Side-chain substitutions in a minibinder against a Stage 0 sporulation protein A homolog

Target sequence: MSIRILIVDDATFMRMMIKNIVTKLGYEVVGEAENGKQAAELYSELKPDLVTMDITMPEMDGIEGVKAIKRIDPNAKIVMCSAMGQQSMVMEAIQSGAMDFIVKPFKQDRIAQAIERVMNR

Starting binder sequence: NNDSPAERRARRREIQRLYHLSMGTYARRYAELRRRAGGRASEAQLFAFIAELSRENAAHLDRFHELLDQQ

Predicted complex (target, then binder):
């Protein structure tokens, strides 16, 4: 069975990049969200195996998204997506329940490694 | 890494340069794709575009991540 991924980022192009990479790795994208609120709603509906979550988004950012999803499912597996210079926000997301992070611009092997680490925990 | 403060600053500047170069290339190339496709590129066109873009940025992307690992 393929790992089912929910991709969360407000930028369409960035979601397409992640989708392209994870699909090439053999994973299934089961949903896409544009902010933390949509992510939590879709998490409830879709029950994905993994969430990739951008930090800076309108309405509800990724840190609040992590908190919202962890309230729904304390075992949720969440990998943050960060821009350069967001180290403090990444740390806050980890403290809120995220398990790992990847840095933009994305590299396929770095995404593969992060997913593998999170799924093997 | 046991780099001097000056070396650490230079590395951070180079990381920032490569970040902006790579992200800028993405923005320009995506805008070009949308103009060429009339704003409605197919999924296949987008995936082919992403593959082409990845090849274009490969060296910059490799160097960016290499320098990040040294932080």
């Amino acid at each position: 069975m393929s790992i089912r991924i929910l991709i969360v980022d407000d930028a369409t192009f960035m979601r397409m990049m992640i989708k392209n990479i994870v699909t090439k790795l053999g994973y299934e994208v089961v949903g896409e969200a544009e902010n933390g609120k949509q992510a939590a709603e879709l998490y409830s509906e879709l029950k994905p195996d993994l969430v990739t979550m951008d930090i800076t988004m309108p309405e509800m950012d990724g840190i609040e998204g992590v908190k919202a999803i962890k309230r729904i499912d304390p075992n949720a597996k969440i990998v943050m997506c960060s821009a350069m210079g967001q180290q403090s926000m990444v740390m806050e997301a980890i403290q809120s329940g995220a398990m790992d992070f990847i840095v933009k611009p994305f590299k396929q092997d770095r995404i593969a490694q992060a997913i593998e680490r999170v799924m093997n925990r | 890494n046991n780099d001097s403060p000056a070396e650490r600053r230079a590395r951070r500047r180079e990381i920032q340069r490569l970040y902006h170069l790579s992200m800028g290339t993405y923005a320009r190339r995506y805008a070009e794709l949308r103009r060429r496709a009339g704003g409605r590129a197919s999924e296949a066109q987008l995936f082919a575009f992403i593959a082409e873009l990845s090849r274009e940025n490969a060296a910059h992307l490799d160097r960016f991540h290499e320098l990040l690992d040294q932080q």

The site on the target, a Stage 0 sporulation protein A homolog, had two main parts. A helical face presented the nonpolar F13, M16, M17 and I21 beside the polar K19, N20 and K24. The other part comprised M84 in one loop and a stretch running from V103 in a strand, through the loop from K104 to K107, to R110 in a helix. The 71-residue binder met this surface with two helices, the first contributing residues from I15 to Y30 and the second from E43 to D69.

All structures and changes in binding described here were computed, and none was measured experimentally. Each variant was made from, and compared with, the best design up to that point, called the baseline.

The first variant carried A51->D in the binder's second helix, where alanine had made no consistent contact with the target. Computed binding went up sharply, and the variant became the baseline. D51 formed a hydrogen bond with target N20 and a salt bridge with K24. The gain probably came from giving these two polar residues a partner that a methyl group could not supply.

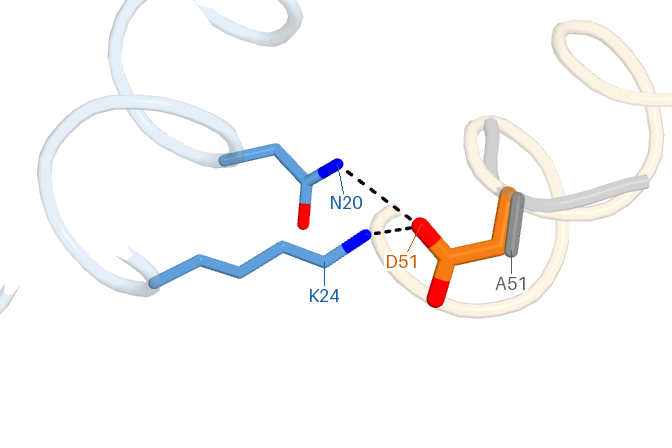
A51->D beside target N20 and K24, with the old side chain in gray, the new one in orange and target residues in blue. Here and below, any dashes link polar atoms that lie close in one sampled model; the text goes by what most predictions agree on, which may be fewer bonds.

F47->V and I50->V were made together in the second helix. F47 had rested against target K19 and N20, and I50 against M16, M17 and N20. The pair came out far behind in the prediction and was dropped. The binder could no longer be placed reliably. The shorter valines may have left gaps over the target helix, although their individual effects could not be separated.

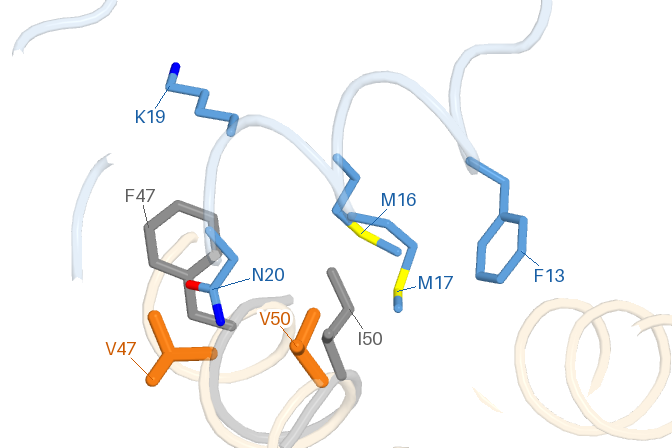
F47->V and I50->V with target F13, M16, M17, K19 and N20.

D62->S replaced a second-helix aspartate that had formed a salt bridge with target K107. Predicted affinity decreased, so D62 stayed. The serine only grazed K107, and a new contact between binder H65 and target V103 evidently did not compensate. Loss of the charge pair was the likeliest cause.

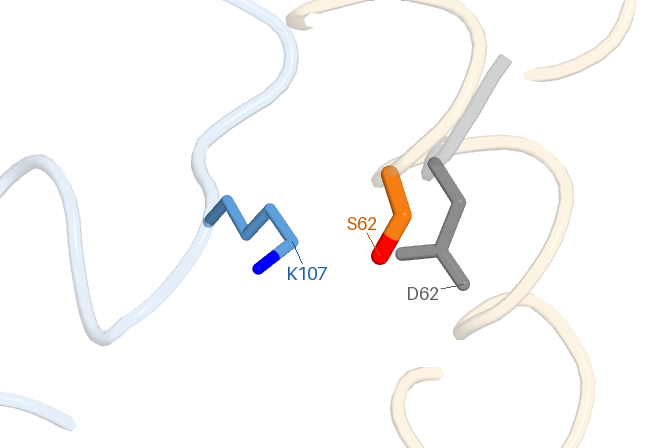
D62->S next to target K107.

Further along that helix, F64->D changed a residue whose ring had lain across target V103, K104 and P105. The substitution was predicted to be strongly deleterious and was not kept. No dependable binding arrangement emerged. A short, charged side chain was presumably a poor cover for the nonpolar surface of valine, proline and the lysine stem.

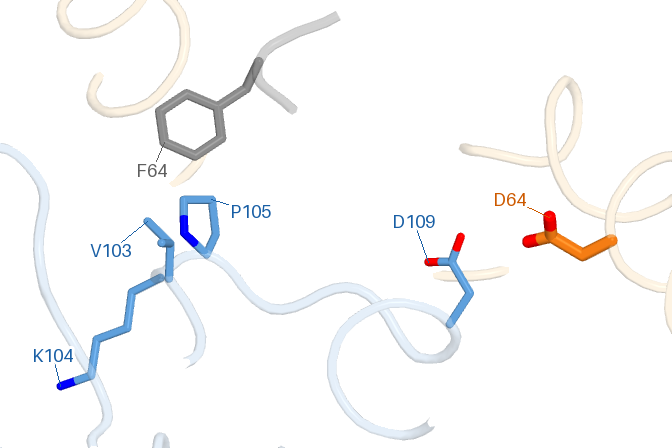
F64->D laid onto the baseline pose, with target V103, K104, P105 and D109.

F47->E put a carboxylate in place of the ring that had touched target K19 and N20. Computed binding went down steeply, and the baseline stood. The model gave no trustworthy complex from which to read contacts. Although glutamate can pair with lysine, the result suggested that the broad nonpolar surface of F47 was worth more here than a possible salt bridge.

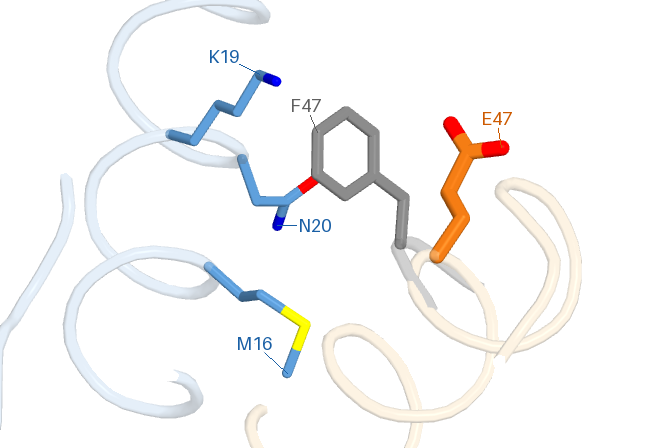
F47->E superimposed on the baseline pose, with target M16, K19 and N20.

In the first helix, Y26->R exchanged a tyrosine that had contacted target F13, M17 and P105. The modelled interface deteriorated severely, and Y26 was retained. The binder's position became uncertain. Tyrosine had bridged nonpolar residues from both parts of the site, a role that a flexible, charged arginine probably could not fill.

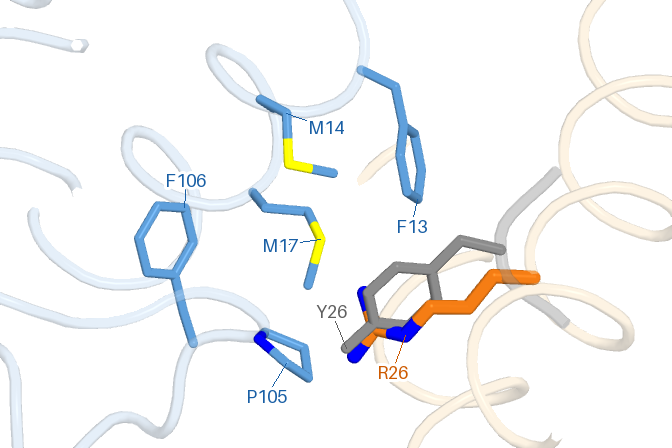
Y26->R laid onto the baseline pose, with target F13, M14, M17, P105 and F106.

The next variant combined E43->R and D69->E, at opposite ends of the second helix. E43 had formed a salt bridge with target K19, and D69 with R110. Predicted affinity decreased greatly, and neither substitution was carried forward. No reliable complex was obtained. Reversing the charge opposite K19 was the more obvious suspect, but the longer acid at position 69 could also have contributed.

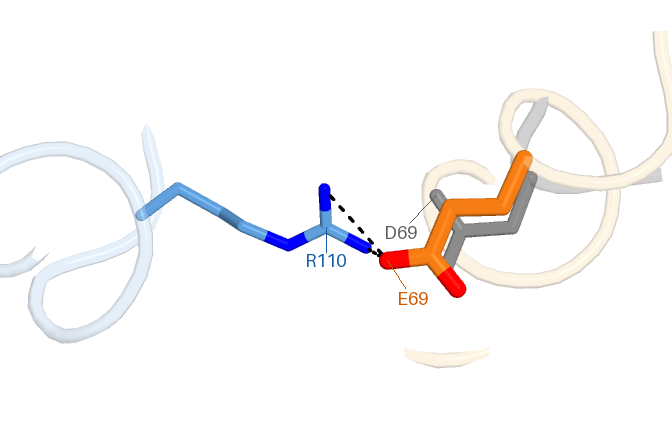
D69->E, one of the two substitutions, beside target R110.

S54->L altered the middle of the second helix, where serine had lacked any lasting contact with the target. This variant came out far ahead in the prediction and became the baseline, now carrying D51 and L54. The leucine reached target M17 and I21. It probably extended the hydrophobic interface over surface that the small, polar serine had left uncovered.

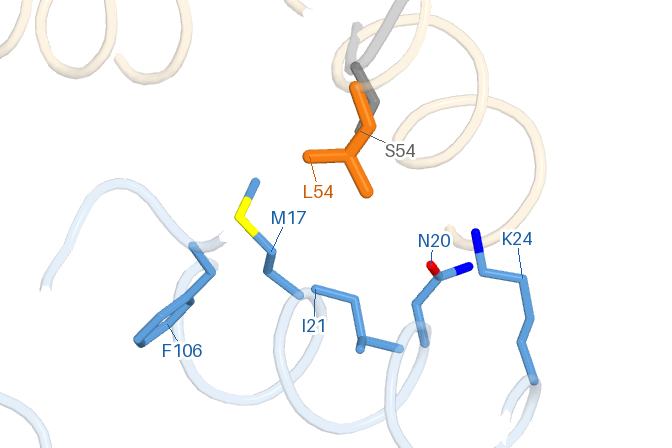
S54->L among target M17, N20, I21, K24 and F106.

L61->V shortened a second-helix residue that had leaned on target P105. The change was predicted to be neutral, and L61 remained. Valine kept the P105 contact and added K107. Other contacts shifted, with binder F47, for example, trading target M16 and K19 for K24. Either aliphatic residue seemed adequate beside the proline.

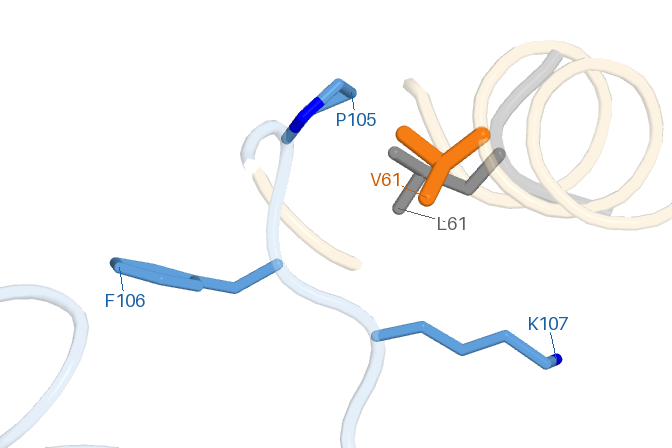
L61->V with target P105, F106 and K107.

F64->E placed glutamate at the position where the binder's ring had covered target V103, K104 and P105. Computed binding fell far below the baseline, and the variant was discarded. As with aspartate, the binder had no well-defined placement. An extra methylene did not make an acid acceptable, which supported a need for nonpolar bulk here.

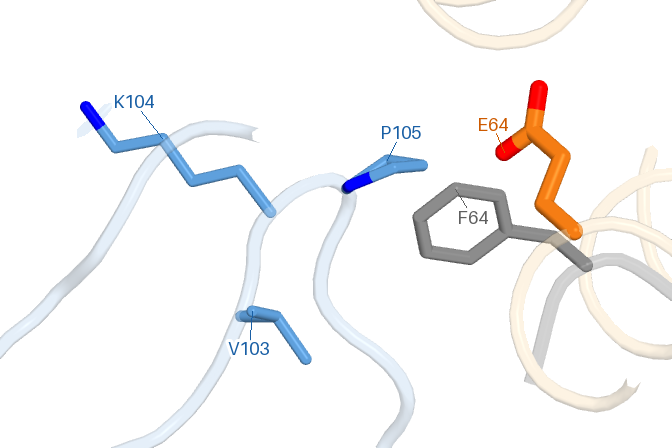
F64->E with target V103, K104 and P105.

F47->M was then paired with D51->Q. In this baseline, F47 had touched target M16, K19, N20 and T23 and made a backbone hydrogen bond to N20, while D51 had engaged N20 and K24. The modelled interface deteriorated, and the pair was set aside. M47 kept only the interactions with N20, Q51 scarcely met N20 or K24, and binder F49 lost target F13, among other shifts. Reduced packing and weaker polar contacts were both plausible causes, and this variant could not distinguish them.

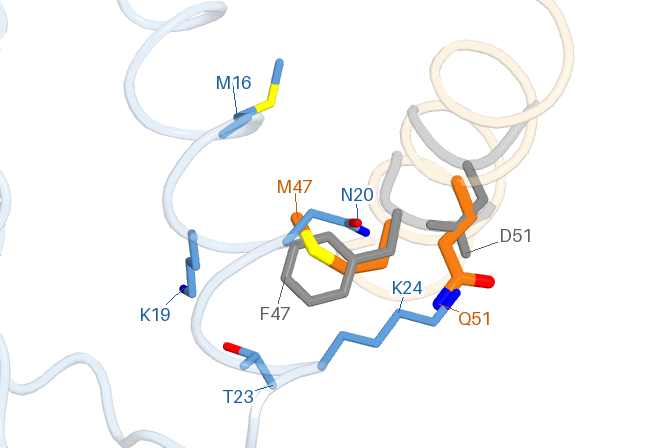
F47->M and D51->Q with target M16, K19, N20, T23 and K24.

Q16->R changed a first-helix residue that had only brushed target M84 in the baseline. Predicted affinity was essentially unchanged, so Q16 stayed. Arginine lay more fully against M84, but the added contact brought no apparent advantage, suggesting that either long polar side chain could serve.

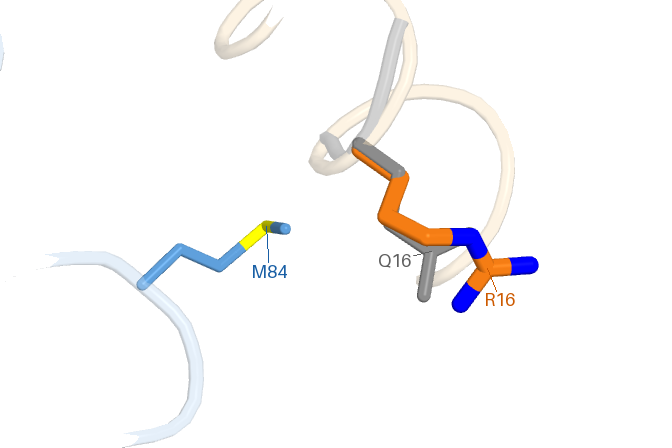
Q16->R beside target M84.

L46->I moved the branch point of a second-helix side chain that had sat against target M16. The variant came out level in the prediction and was not adopted. Isoleucine preserved the M16 contact, so hydrophobic character probably mattered more than exact shape.

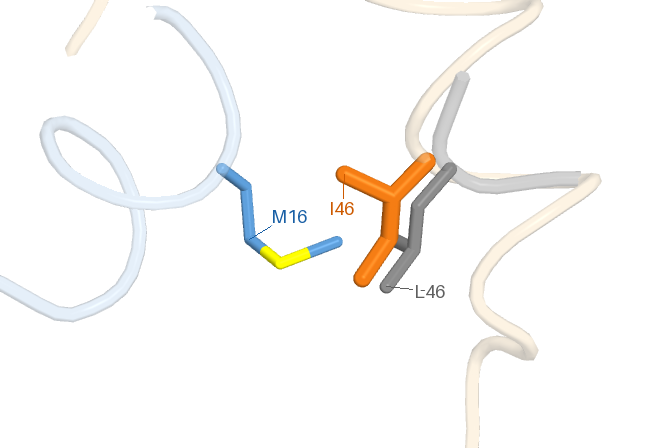
L46->I beside target M16.

D51->S removed the binder carboxylate that had hydrogen-bonded to target N20 and paired with K24. Computed binding held about steady, and the baseline kept D51. Serine formed hydrogen bonds with both residues, while binder F47 gained target K24 and lost M16, alongside a few other rearrangements. At least with L54 present, position 51 appeared to need a short hydrogen-bonding group more than a negative charge.

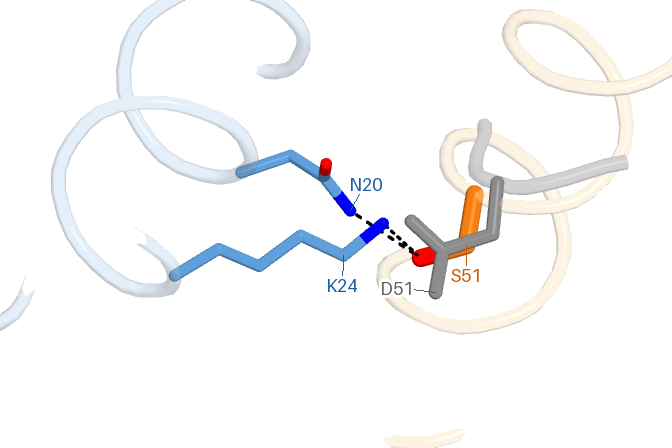
D51->S with target N20 and K24.

S22->V in the first helix was combined with F49->L in the second. S22 had contacted target P105, and F49 had contacted F13. The pair was predicted to be beneficial, and both substitutions entered the baseline. V22 still lay against P105, whereas L49 made only glancing contact with F13, and binder Y19 lost target A83. Valine may have matched the nonpolar proline better than serine did, but the contacts did not clearly explain the gain, and neither substitution was tested alone.

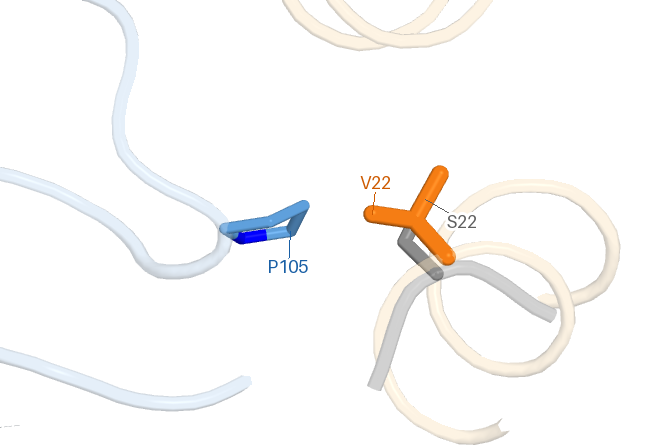
S22->V, one of the two substitutions, beside target P105.

E66->I replaced an acid near the end of the second helix that had made marginal contact with target R110. The modelled interface neither improved nor deteriorated appreciably, and E66 was kept. Isoleucine likewise only skimmed R110, so this position probably contributed little with either residue.

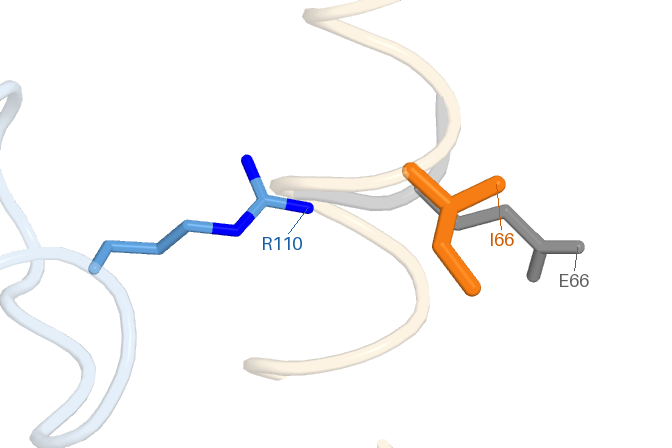
E66->I near target R110.

The best design overall carried S22->V, F49->L, A51->D and S54->L. Its predicted binding was far better than that of the starting design, and its interface was modelled with confidence.

Final binder sequence: NNDSPAERRARRREIQRLYHLVMGTYARRYAELRRRAGGRASEAQLFALIDELLRENAAHLDRFHELLDQQ

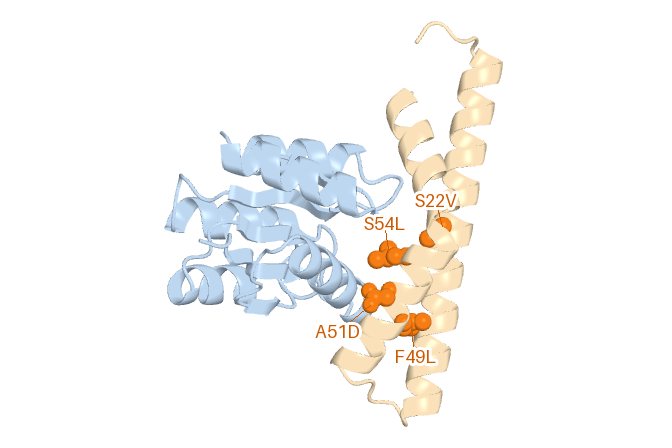
The whole final complex, with the target in pale blue, the binder in pale orange and the side chains that differ from the start as orange spheres.

Taken together, the predictions favored a binder that covered both nonpolar parts of the site. Binder position 26 favored an aromatic ring against target F13 and M17, position 47 a ring over M16, K19 and N20, and position 64 a ring across V103, K104 and P105. A leucine at binder position 54, reaching target I21, was much preferred to serine. Binder I50 lay against target F13, M16, M17 and N20, although it was never varied alone, and V22 and L49 were favored as a pair. Around this core, the predictions favored a short hydrogen-bonding residue, aspartate or serine, at binder position 51 facing target N20 and K24, and an acid at 62 facing K107. They also favored keeping binder E43 and D69 opposite target K19 and R110, on the evidence of one joint change. Binder positions 16, 46, 61 and 66 each tolerated the one alternative tried. The changes to avoid, by these predictions, were placing charged residues at 26, 47 or 64, shortening 47 and 50 together, removing the acid at 62 and, probably, setting a positive charge opposite target K19.